Antibody Fv edits against a Spiribacter DUF4325 domain-containing protein

The target was the DUF4325 domain-containing protein from Spiribacter, possibly a single domain of it: MTSAIKPEGSDLASRATGAALRESIEQSARDDGLATVDLSGVQTLAESFADEAFGVLALRHGVDWVVEHVEFHGASEAVLTTIARVIDRRYPVEVA

The starting Fv, with heavy chain (HC) and light chain (LC) each numbered sequentially, was: VH: DVQLQESGPSLVKPSQTLSLTCSVTGDSIRLNVWSWIRKFPGNRLEYMGYVDFIGSTYYNPSLKSRISITRDTSKNQYYLDLNSVTTEDTATYYCANILLDYWGQGTLVTVSA VL: DIVLTQSPATLSVTPGNSVSLSCRASQSVSNHLHWYQQKSHESPRLLIKFASTLESGIPSRFSGSGSGTDFTLSINSVETEDFGMYFCQQGVTPNSTFGGGTKLEIK

Folding the sequences together gives this model.
């Protein structure tokens, strides 16, 4: 049973902790082929944190890699919307 | 502008699978999160679940053993499958984005022998 | 599940008068409480997002207030097109829930 990565706190705003989350995601993907990120209890997700954790992840590895290796659990509607936006900003994709 | 349109059968027999399609125009579904909601007779709304931009899902616990939400980004569509339906699944089904500010027009599905 | 209790179930009002609709949550939803209007044979229409933010295109006679567990939708000077069902909805958890609705009808 693979443990979920759960960032500490309900208000995630720091780029440093965002980068730490990104590194944990990369490690889980290497070790297990999948990173599960538990965002339950997160009320506020600053764009700076989200960009550092997920936007830079998409920039480094591509959106398809993120799709293949990352899952989000427990996230509010607002949190999921923010994550989608920061990924889109770094790697916008158009479907004809 | 983003537009959503539900399609599928209006009548389904008990024990069958209810299958609906949401066709999205005006934006790509790939990097968004998409929901299904239903409204029962008597005006009760129930959130059914979502599929997110990486293909992960959330399902209402009351439906978890019977529900599947999937997507096909090449067709810009996402889908609802509800297994083993009964007459209690008769409702108007809506597709919507995760923030519930864009809704389809709704499709009434009747479950009847 | 977070239960949203709306009151009253039915509210009769003469056009031109003002009304307030209540939504109470069984536990805190912070400001993640949204208000919808649904008229017969139409899809729900978002009115107020995040407790108090008016959605673009919604008349300014609609307003929202509250946080945590107690929320209010106010309609100043009700117009005939305002009659219908009103729902609150919380999005603070993946298991989103709706209130049971308030029917606003002509007195």
């Amino acid at each position: 049973m693979t443990s979920a990565i759960k960032p500490e706190g309900s208000d995630l705003a720091s780029r440093a902790t965002g980068a730490a989350l990104r590194e944990s995601i990369e490690q889980s993907a290497r070790d297990d082929g999948l990173a599960t990120v538990d965002l339950s209890g997160v009320q506020t997700l600053a764009e700076s944190f989200a960009d550092e954790a997920f936007g830079v992840l998409a920039l480094r590895h591509g959106v398809d890699w993120v799709v293949e290796h990352v899952e989000f659990h427990g996230a509010s509607e607002a949190v999921l919307t923010t994550i989608a936006r920061v990924i889109d900003r770094r790697y916008p994709v158009e479907v004809a | 502008d983003v537009q959503l349109q539900e399609s599928g059968p209006s009548l389904v027999k008990p024990s069958q699978t209810l299958s609906l399609t949401c066709s999205v125009t005006g934006d790509s579904i790939r990097l968004n999160v998409w929901s299904w909601i239903r409204k029962f007779p008597g005006n009760r709304l129930e959130y059914m679940g979502y599929v997110d931009f990486i293909g992960s899902t959330y399902y209402n616990p009351s439906l978890k053993s019977r529900i599947s939400i999937t997507r096909d980004t090449s067709k810009n569509q996402y889908y609802l499958d509800l297994n083993s339906v009964t007459t209690e699944d008769t409702a108007t089904y809506y597709c919507a984005n995760i923030l519930l500010d864009y809704w389809g027009q709704g499709t009434l599905v009747t479950v009847s022998a | 599940d977070i239960v949203l209790t709306q009151s009253p179930a039915t509210l009769s009002v003469t056009p031109g008068n003002s009304v307030s609709l209540s939504c109470r949550a069984s536990q805190s939803v912070s400001n993640h409480l949204h208000w919808y209007q649904q008229k017969s044979h139409e899809s729900p229409r978002l009115l107020i997002k995040f407790a108090s933010t008016l959605e673009s295109g919604i008349p300014s006679r609609f307003s929202g207030s509250g946080s945590g567990t107690d929320f209010t939708l106010s309609i100043n000077s009700v117009e005939t097109e305002d009659f219908g069902m009103y729902f609150c909805q919380q999005g603070v958890t993946p298991n989103s829930t709706f209130g049971g609705g308030t029917k606003l009808e002509i007195k």

All structures, and every gain, loss or lack of change, were computed rather than measured.

Changing HC isoleucine 54 to threonine was predicted to be helpful. In CDR-H2, isoleucine had rested on target Val67, Glu71 and Phe72, whereas threonine met Val70 and Phe72. A smaller, more polar side chain may have suited this strand better. HC Tyr50 also gained a hydrogen bond to the target Ala75 backbone, although LC Gly91 lost its backbone bond to target Glu77. This variant became the template, the best design so far and the base for further edits.

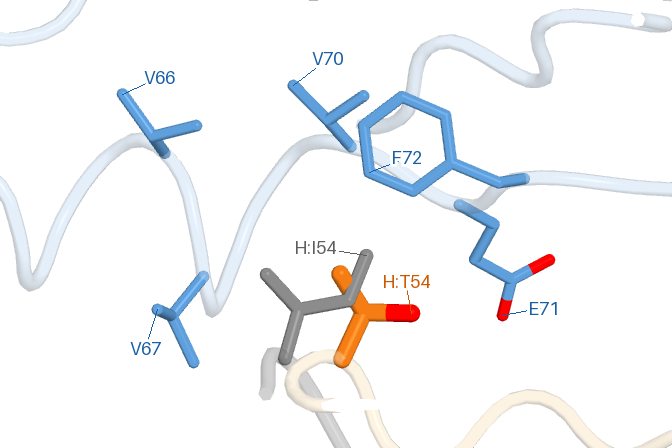
HC isoleucine 54 (gray) to threonine (orange), with target Val67, Val70, Glu71 and Phe72 in blue. Throughout, dashed lines are the polar contacts of just the one model drawn; only those that persist from model to model count as bonds in the text.

With LC histidine 32 changed to tyrosine, the modelled interaction got weaker. This CDR-L1 position traded a hydrogen bond to the target Gln43 backbone for contact with Ala78. Meanwhile LC Phe50 left target Ala78 and HC Leu31 left target Asp88. The template kept histidine.

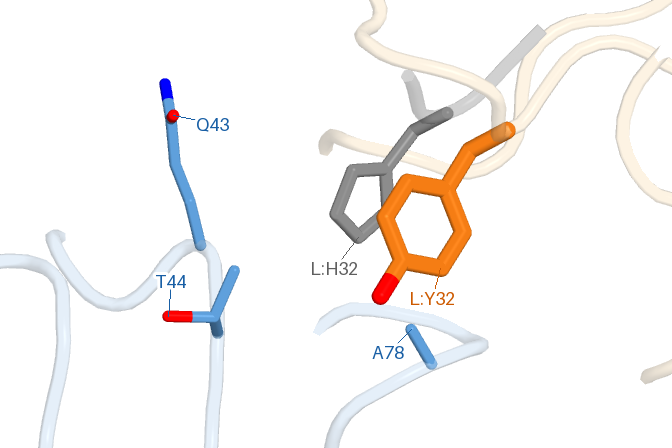
LC histidine 32 to tyrosine, beside target Gln43, Thr44 and Ala78.

The edit of LC glycine 91 to leucine was expected to reduce affinity. In CDR-L3, glycine had only grazed target Ser76 and Glu77. Leucine pressed against that glutamate, which lost its hydrogen bond from LC Gln89. Hydrophobic bulk beside a charged group may have been unfavorable, and the edit was dropped.

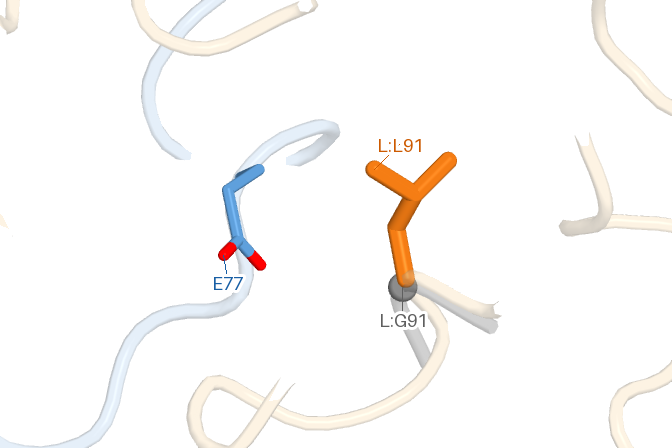
LC glycine 91 to leucine, beside target Glu77.

Changing LC histidine 32 to tryptophan was predicted to be harmless but no improvement, so the template stood. The large ring gave up the bond to target Gln43 and covered Glu77, Ala78 and Thr81. The HC Leu31 and LC Phe50 contacts lost with tyrosine were lost here too. Broader packing and new hydrogen bonds, including one from HC Ser56 to the target Phe72 backbone, may have compensated.

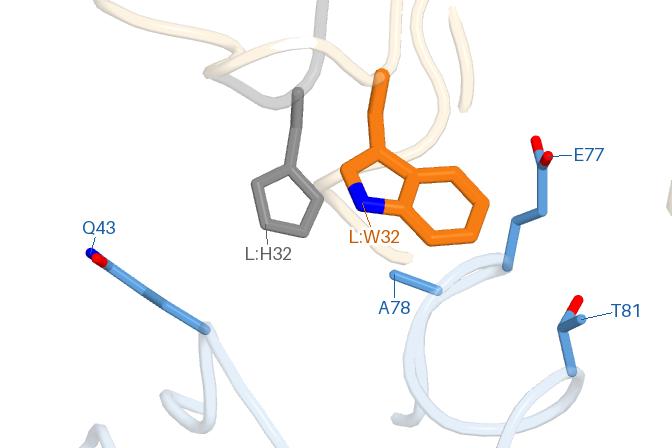
LC histidine 32 to tryptophan, with target Gln43, Glu77, Ala78 and Thr81.

The modelled interaction weakened on changing HC leucine 31 to phenylalanine. This CDR-H1 residue stayed on target Val63 but exchanged Asp88 for Val67, while LC His32 and LC Phe50 let go of target Gln43 and Ala78, respectively. The rigid ring perhaps fitted these helices less well than leucine, which was retained.

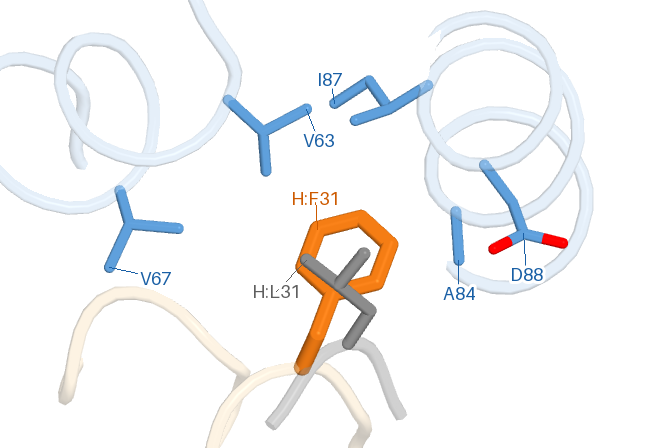
HC leucine 31 to phenylalanine, among target Val63, Val67, Ala84, Ile87 and Asp88.

A variant combining HC isoleucine 98 to leucine with LC valine 92 to glutamate was predicted to be very harmful. Ile98 in CDR-H3 had contacted target Glu77, and Val92 in CDR-L3 had contacted target Gln43. The variant could not be placed reliably on the target, so no contacts explained the loss and neither edit could be singled out. Both were discarded.

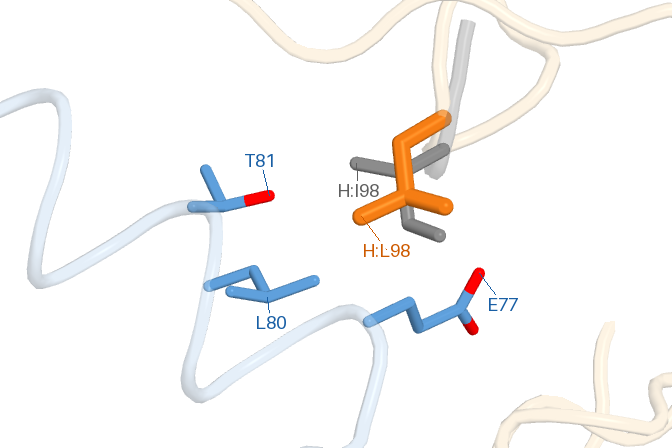
HC isoleucine 98 to leucine, near target Glu77, Leu80 and Thr81.

Together, HC isoleucine 98 to glutamate and HC leucine 99 to tyrosine were expected to reduce affinity sharply. Both original CDR-H3 residues had lain against target Glu77, with the leucine also reaching Thr81. The new binding geometry was uncertain. Repulsion between glutamates or crowding by tyrosine was plausible, but the two were not separated, and neither edit was kept.

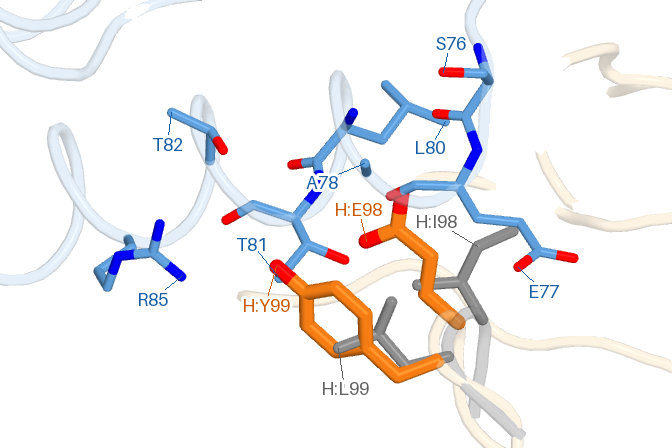
HC isoleucine 98 to glutamate and leucine 99 to tyrosine, overlaid on the earlier design's pose near target Glu77, Ala78 and Thr81.

Changing HC tyrosine 50 to isoleucine made the modelled interaction weaker. The CDR-H2 tyrosine had hydrogen-bonded to the target Ala75 backbone and leaned on Leu80. Isoleucine, shorter and without a hydroxyl, made no such bond and scarcely reached Leu80, which probably accounted for the decline. Tyrosine stayed.

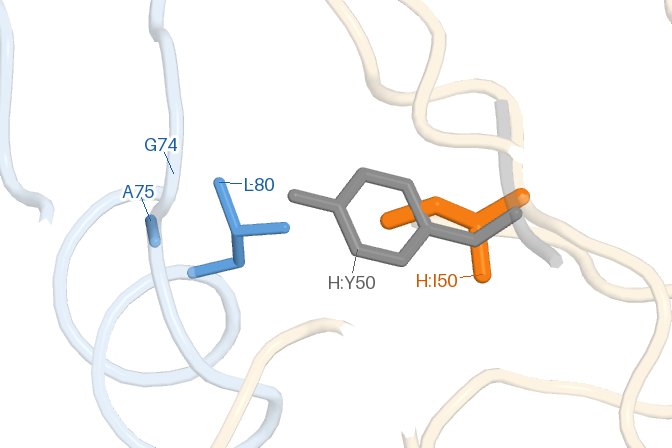
HC tyrosine 50 to isoleucine, with target Gly74, Ala75 and Leu80.

The edit of LC phenylalanine 50 to arginine was predicted to be harmful and was not adopted. The CDR-L2 ring had covered target Ala78, whereas arginine found no lasting partner, and HC Leu99 came away from target Glu77. A flexible, charged side chain was probably a poor match for alanine's methyl group.

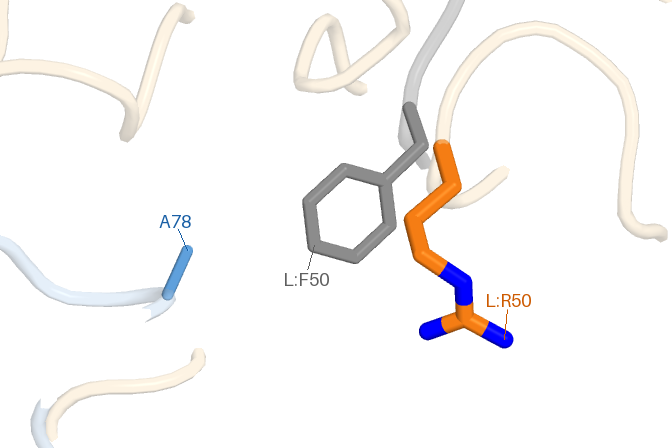
LC phenylalanine 50 to arginine, near target Ala78.

Lower affinity was expected from LC serine 30 to glycine. The CDR-L1 serine had only brushed target Gln43, and glycine made no consistent contact. LC Phe50 also lost target Ala78. So small a local change explained little, though glycine may have loosened the loop. The template was unchanged.

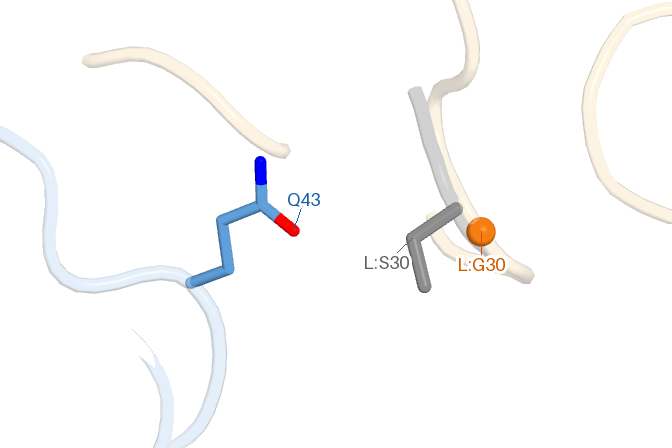
LC serine 30 to glycine, near target Gln43.

With HC threonine 54 to phenylalanine and LC glycine 91 to serine, the modelled interaction got much weaker. The threonine had sat on target Val70 and Phe72, and the glycine at the edge of Ser76 and Glu77. No dependable arrangement of the complex emerged. Both edits added bulk, so either might have caused crowding, and both were set aside.

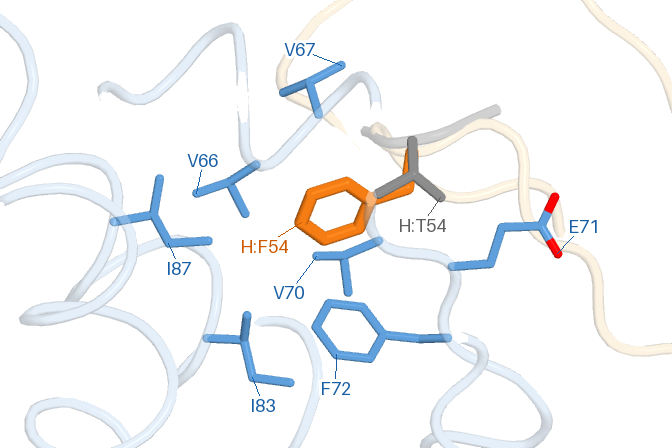
HC threonine 54 to phenylalanine, with target Val67, Val70, Phe72 and Ile83.

Changing HC tryptophan 34 to leucine was expected to enhance affinity greatly. Neither side chain made sustained contact with the target, but the CDR-H1 neighbors changed partners. HC Arg30 moved its salt bridge from target Asp64 to Asp88, and HC Leu31 exchanged target Val63 for Ala84. In CDR-H2, HC Ser56 gained a hydrogen bond to the target Phe72 backbone. The smaller residue probably acted indirectly, by letting CDR-H1 settle differently. This variant became the template.

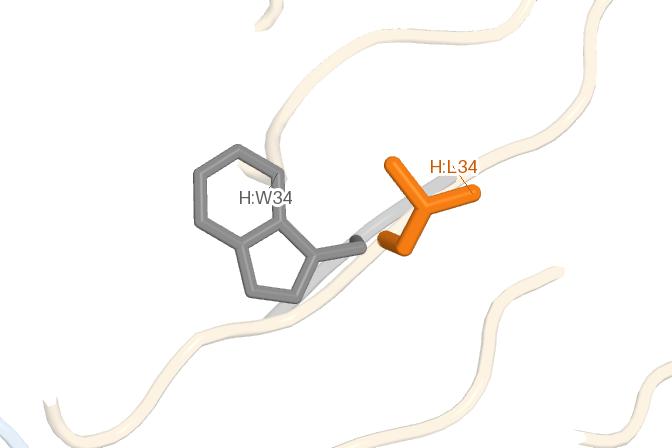
HC tryptophan 34 to leucine, with no target residue near enough to be drawn.

On this template, LC histidine 32 to tyrosine left predicted affinity about the same. Histidine now only skimmed target Gln43 and Ala78, whereas tyrosine hydrogen-bonded to the Gln43 backbone and rested on Thr44 and Ala78. The added contacts brought no clear benefit, and the edit was not taken up.

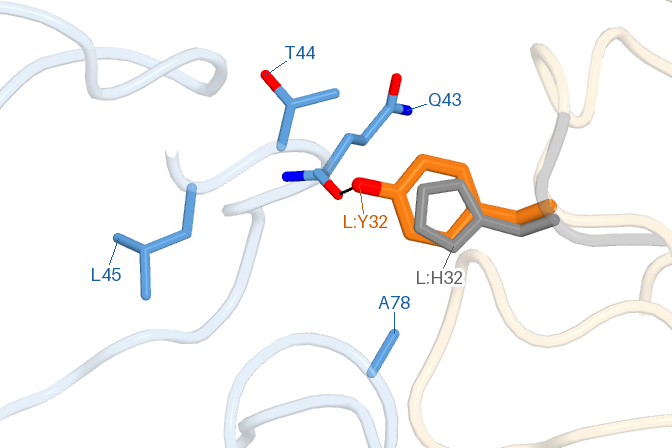
LC histidine 32 to tyrosine, with target Gln43, Thr44, Leu45 and Ala78.

The edit of LC valine 92 to proline was predicted to be strongly harmful. Valine's contact with target Gln43 gave way to a faint touch on Ser76 and Glu77. HC Arg30 returned from target Asp88 to Asp64, HC Leu31 lost target Ala84, and LC Phe50 lost target Ala78. Proline's constrained backbone may have reshaped CDR-L3 and shifted the whole Fv. Valine remained.

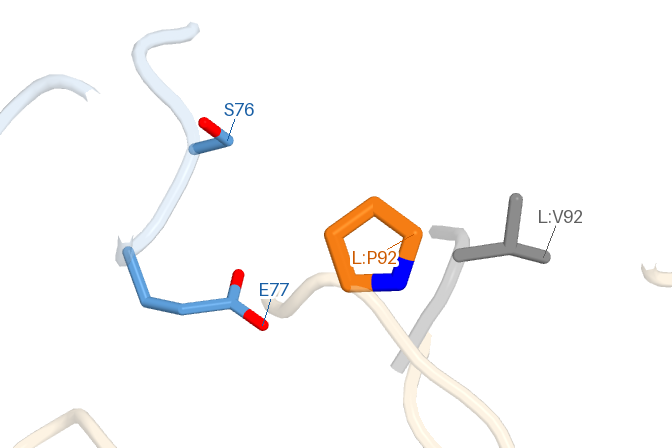
LC valine 92 to proline near target Ser76 and Glu77, with the old binder overlaid on the new pose.

Pairing HC arginine 30 to histidine with LC proline 94 to serine weakened the modelled interaction. Histidine still met target Tyr91 but lacked the salt bridge to Asp88. In CDR-L3, proline had spanned target Gly74, Ala75 and Ser76, whereas serine reached only Gly74. Either loss could have mattered, and the template stood.

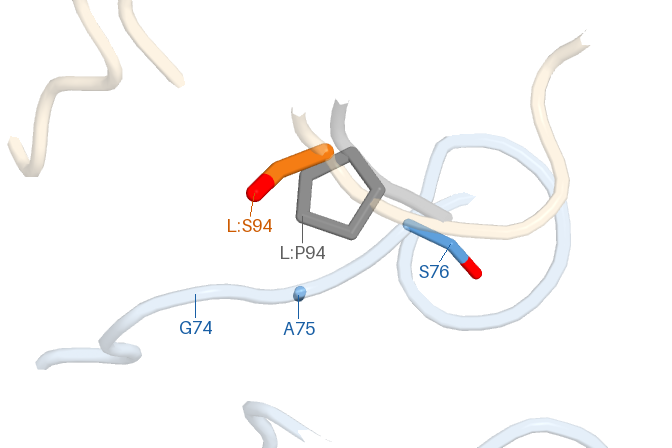
LC proline 94 to serine, beside target Gly74, Ala75 and Ser76.

Pairing HC isoleucine 29 to proline with LC histidine 32 to tyrosine strengthened the modelled interaction. HC position 29, in CDR-H1, had no stable target contact before or after. The tyrosine hydrogen-bonded to the target Gln43 backbone and lay against Gln43 and Thr44. Target Glu77 gained packing from HC Val33 and HC Tyr47 and a hydrogen bond from HC Ser35, while losing its bond from LC Gln89. Tyrosine alone had been neutral on this template, suggesting that proline contributed, by itself or through the combination. Both edits entered the template.

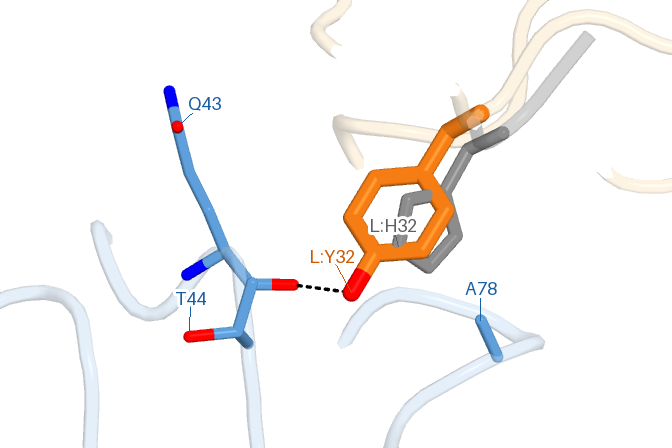
LC histidine 32 to tyrosine, near target Gln43, Thr44 and Ala78.

A large drop in affinity was expected from HC leucine 31 to tyrosine. The ring kept target Ala84, Ile87 and Asp88 but exchanged Val63 for Val67, and target Glu77 lost the contacts it had just gained from HC Val33, Ser35 and Tyr47. As with phenylalanine, an aromatic side chain seemed to disturb the fit well beyond its own position. Leucine was kept.

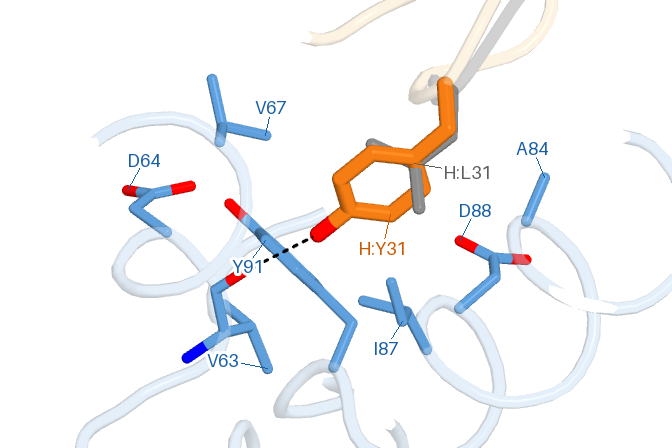
HC leucine 31 to tyrosine, among target Val63, Val67, Ala84, Ile87 and Asp88.

The best design overall carried HC isoleucine 29 to proline, HC tryptophan 34 to leucine, HC isoleucine 54 to threonine and LC histidine 32 to tyrosine. Its interface was modelled with confidence, and its predicted interaction was far stronger than that of the starting Fv.

Its sequence was: VH: DVQLQESGPSLVKPSQTLSLTCSVTGDSPRLNVLSWIRKFPGNRLEYMGYVDFTGSTYYNPSLKSRISITRDTSKNQYYLDLNSVTTEDTATYYCANILLDYWGQGTLVTVSA VL: DIVLTQSPATLSVTPGNSVSLSCRASQSVSNYLHWYQQKSHESPRLLIKFASTLESGIPSRFSGSGSGTDFTLSINSVETEDFGMYFCQQGVTPNSTFGGGTKLEIK

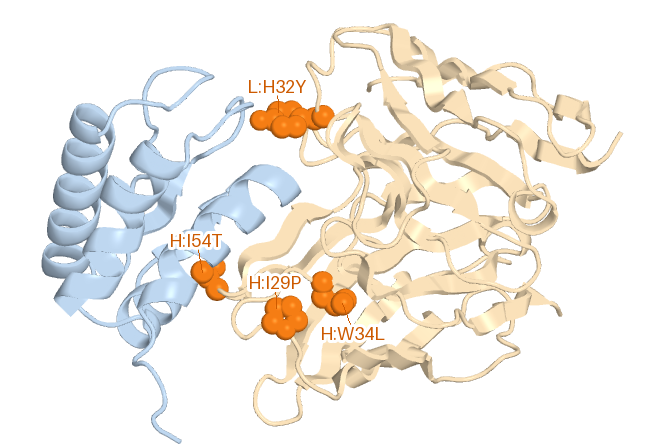
The whole final complex, with the target pale blue, the binder pale orange and the side chains that differ from the start as orange spheres.

Along the target's helices, the predictions favored leucine over an aromatic ring at HC 31, against target Val63, Ala84, Ile87 and Asp88. Beside it, HC Arg30 formed a salt bridge with target Asp88, although its contribution was never isolated. On the target strand they favored a small threonine at HC 54, with HC Phe53 packing against target Phe72 and HC Ser56 bonding to its backbone. HC 50 was best as tyrosine, able to reach both target Ala75 and Leu80. Target Glu77 ended up hydrogen-bonded by uncharged HC Ser35 and Tyr47 and flanked by HC Val33, Tyr50 and Leu99.

In the light chain, the favored design placed Tyr32 and Val92 at target Gln43 and Pro94 along the target loop from Gly74 to Ser76, while retaining LC Ser30, Phe50 and Gly91. Residues off the interface mattered too, since the largest predicted gain came from leucine at HC 34. The predictions argued against added bulk at LC 91, proline at LC 92, arginine at LC 50 and glycine at LC 30. Glutamate at HC 98 or LC 92 and large rings at HC 54 or 99 also looked unfavorable, but were seen only in paired edits.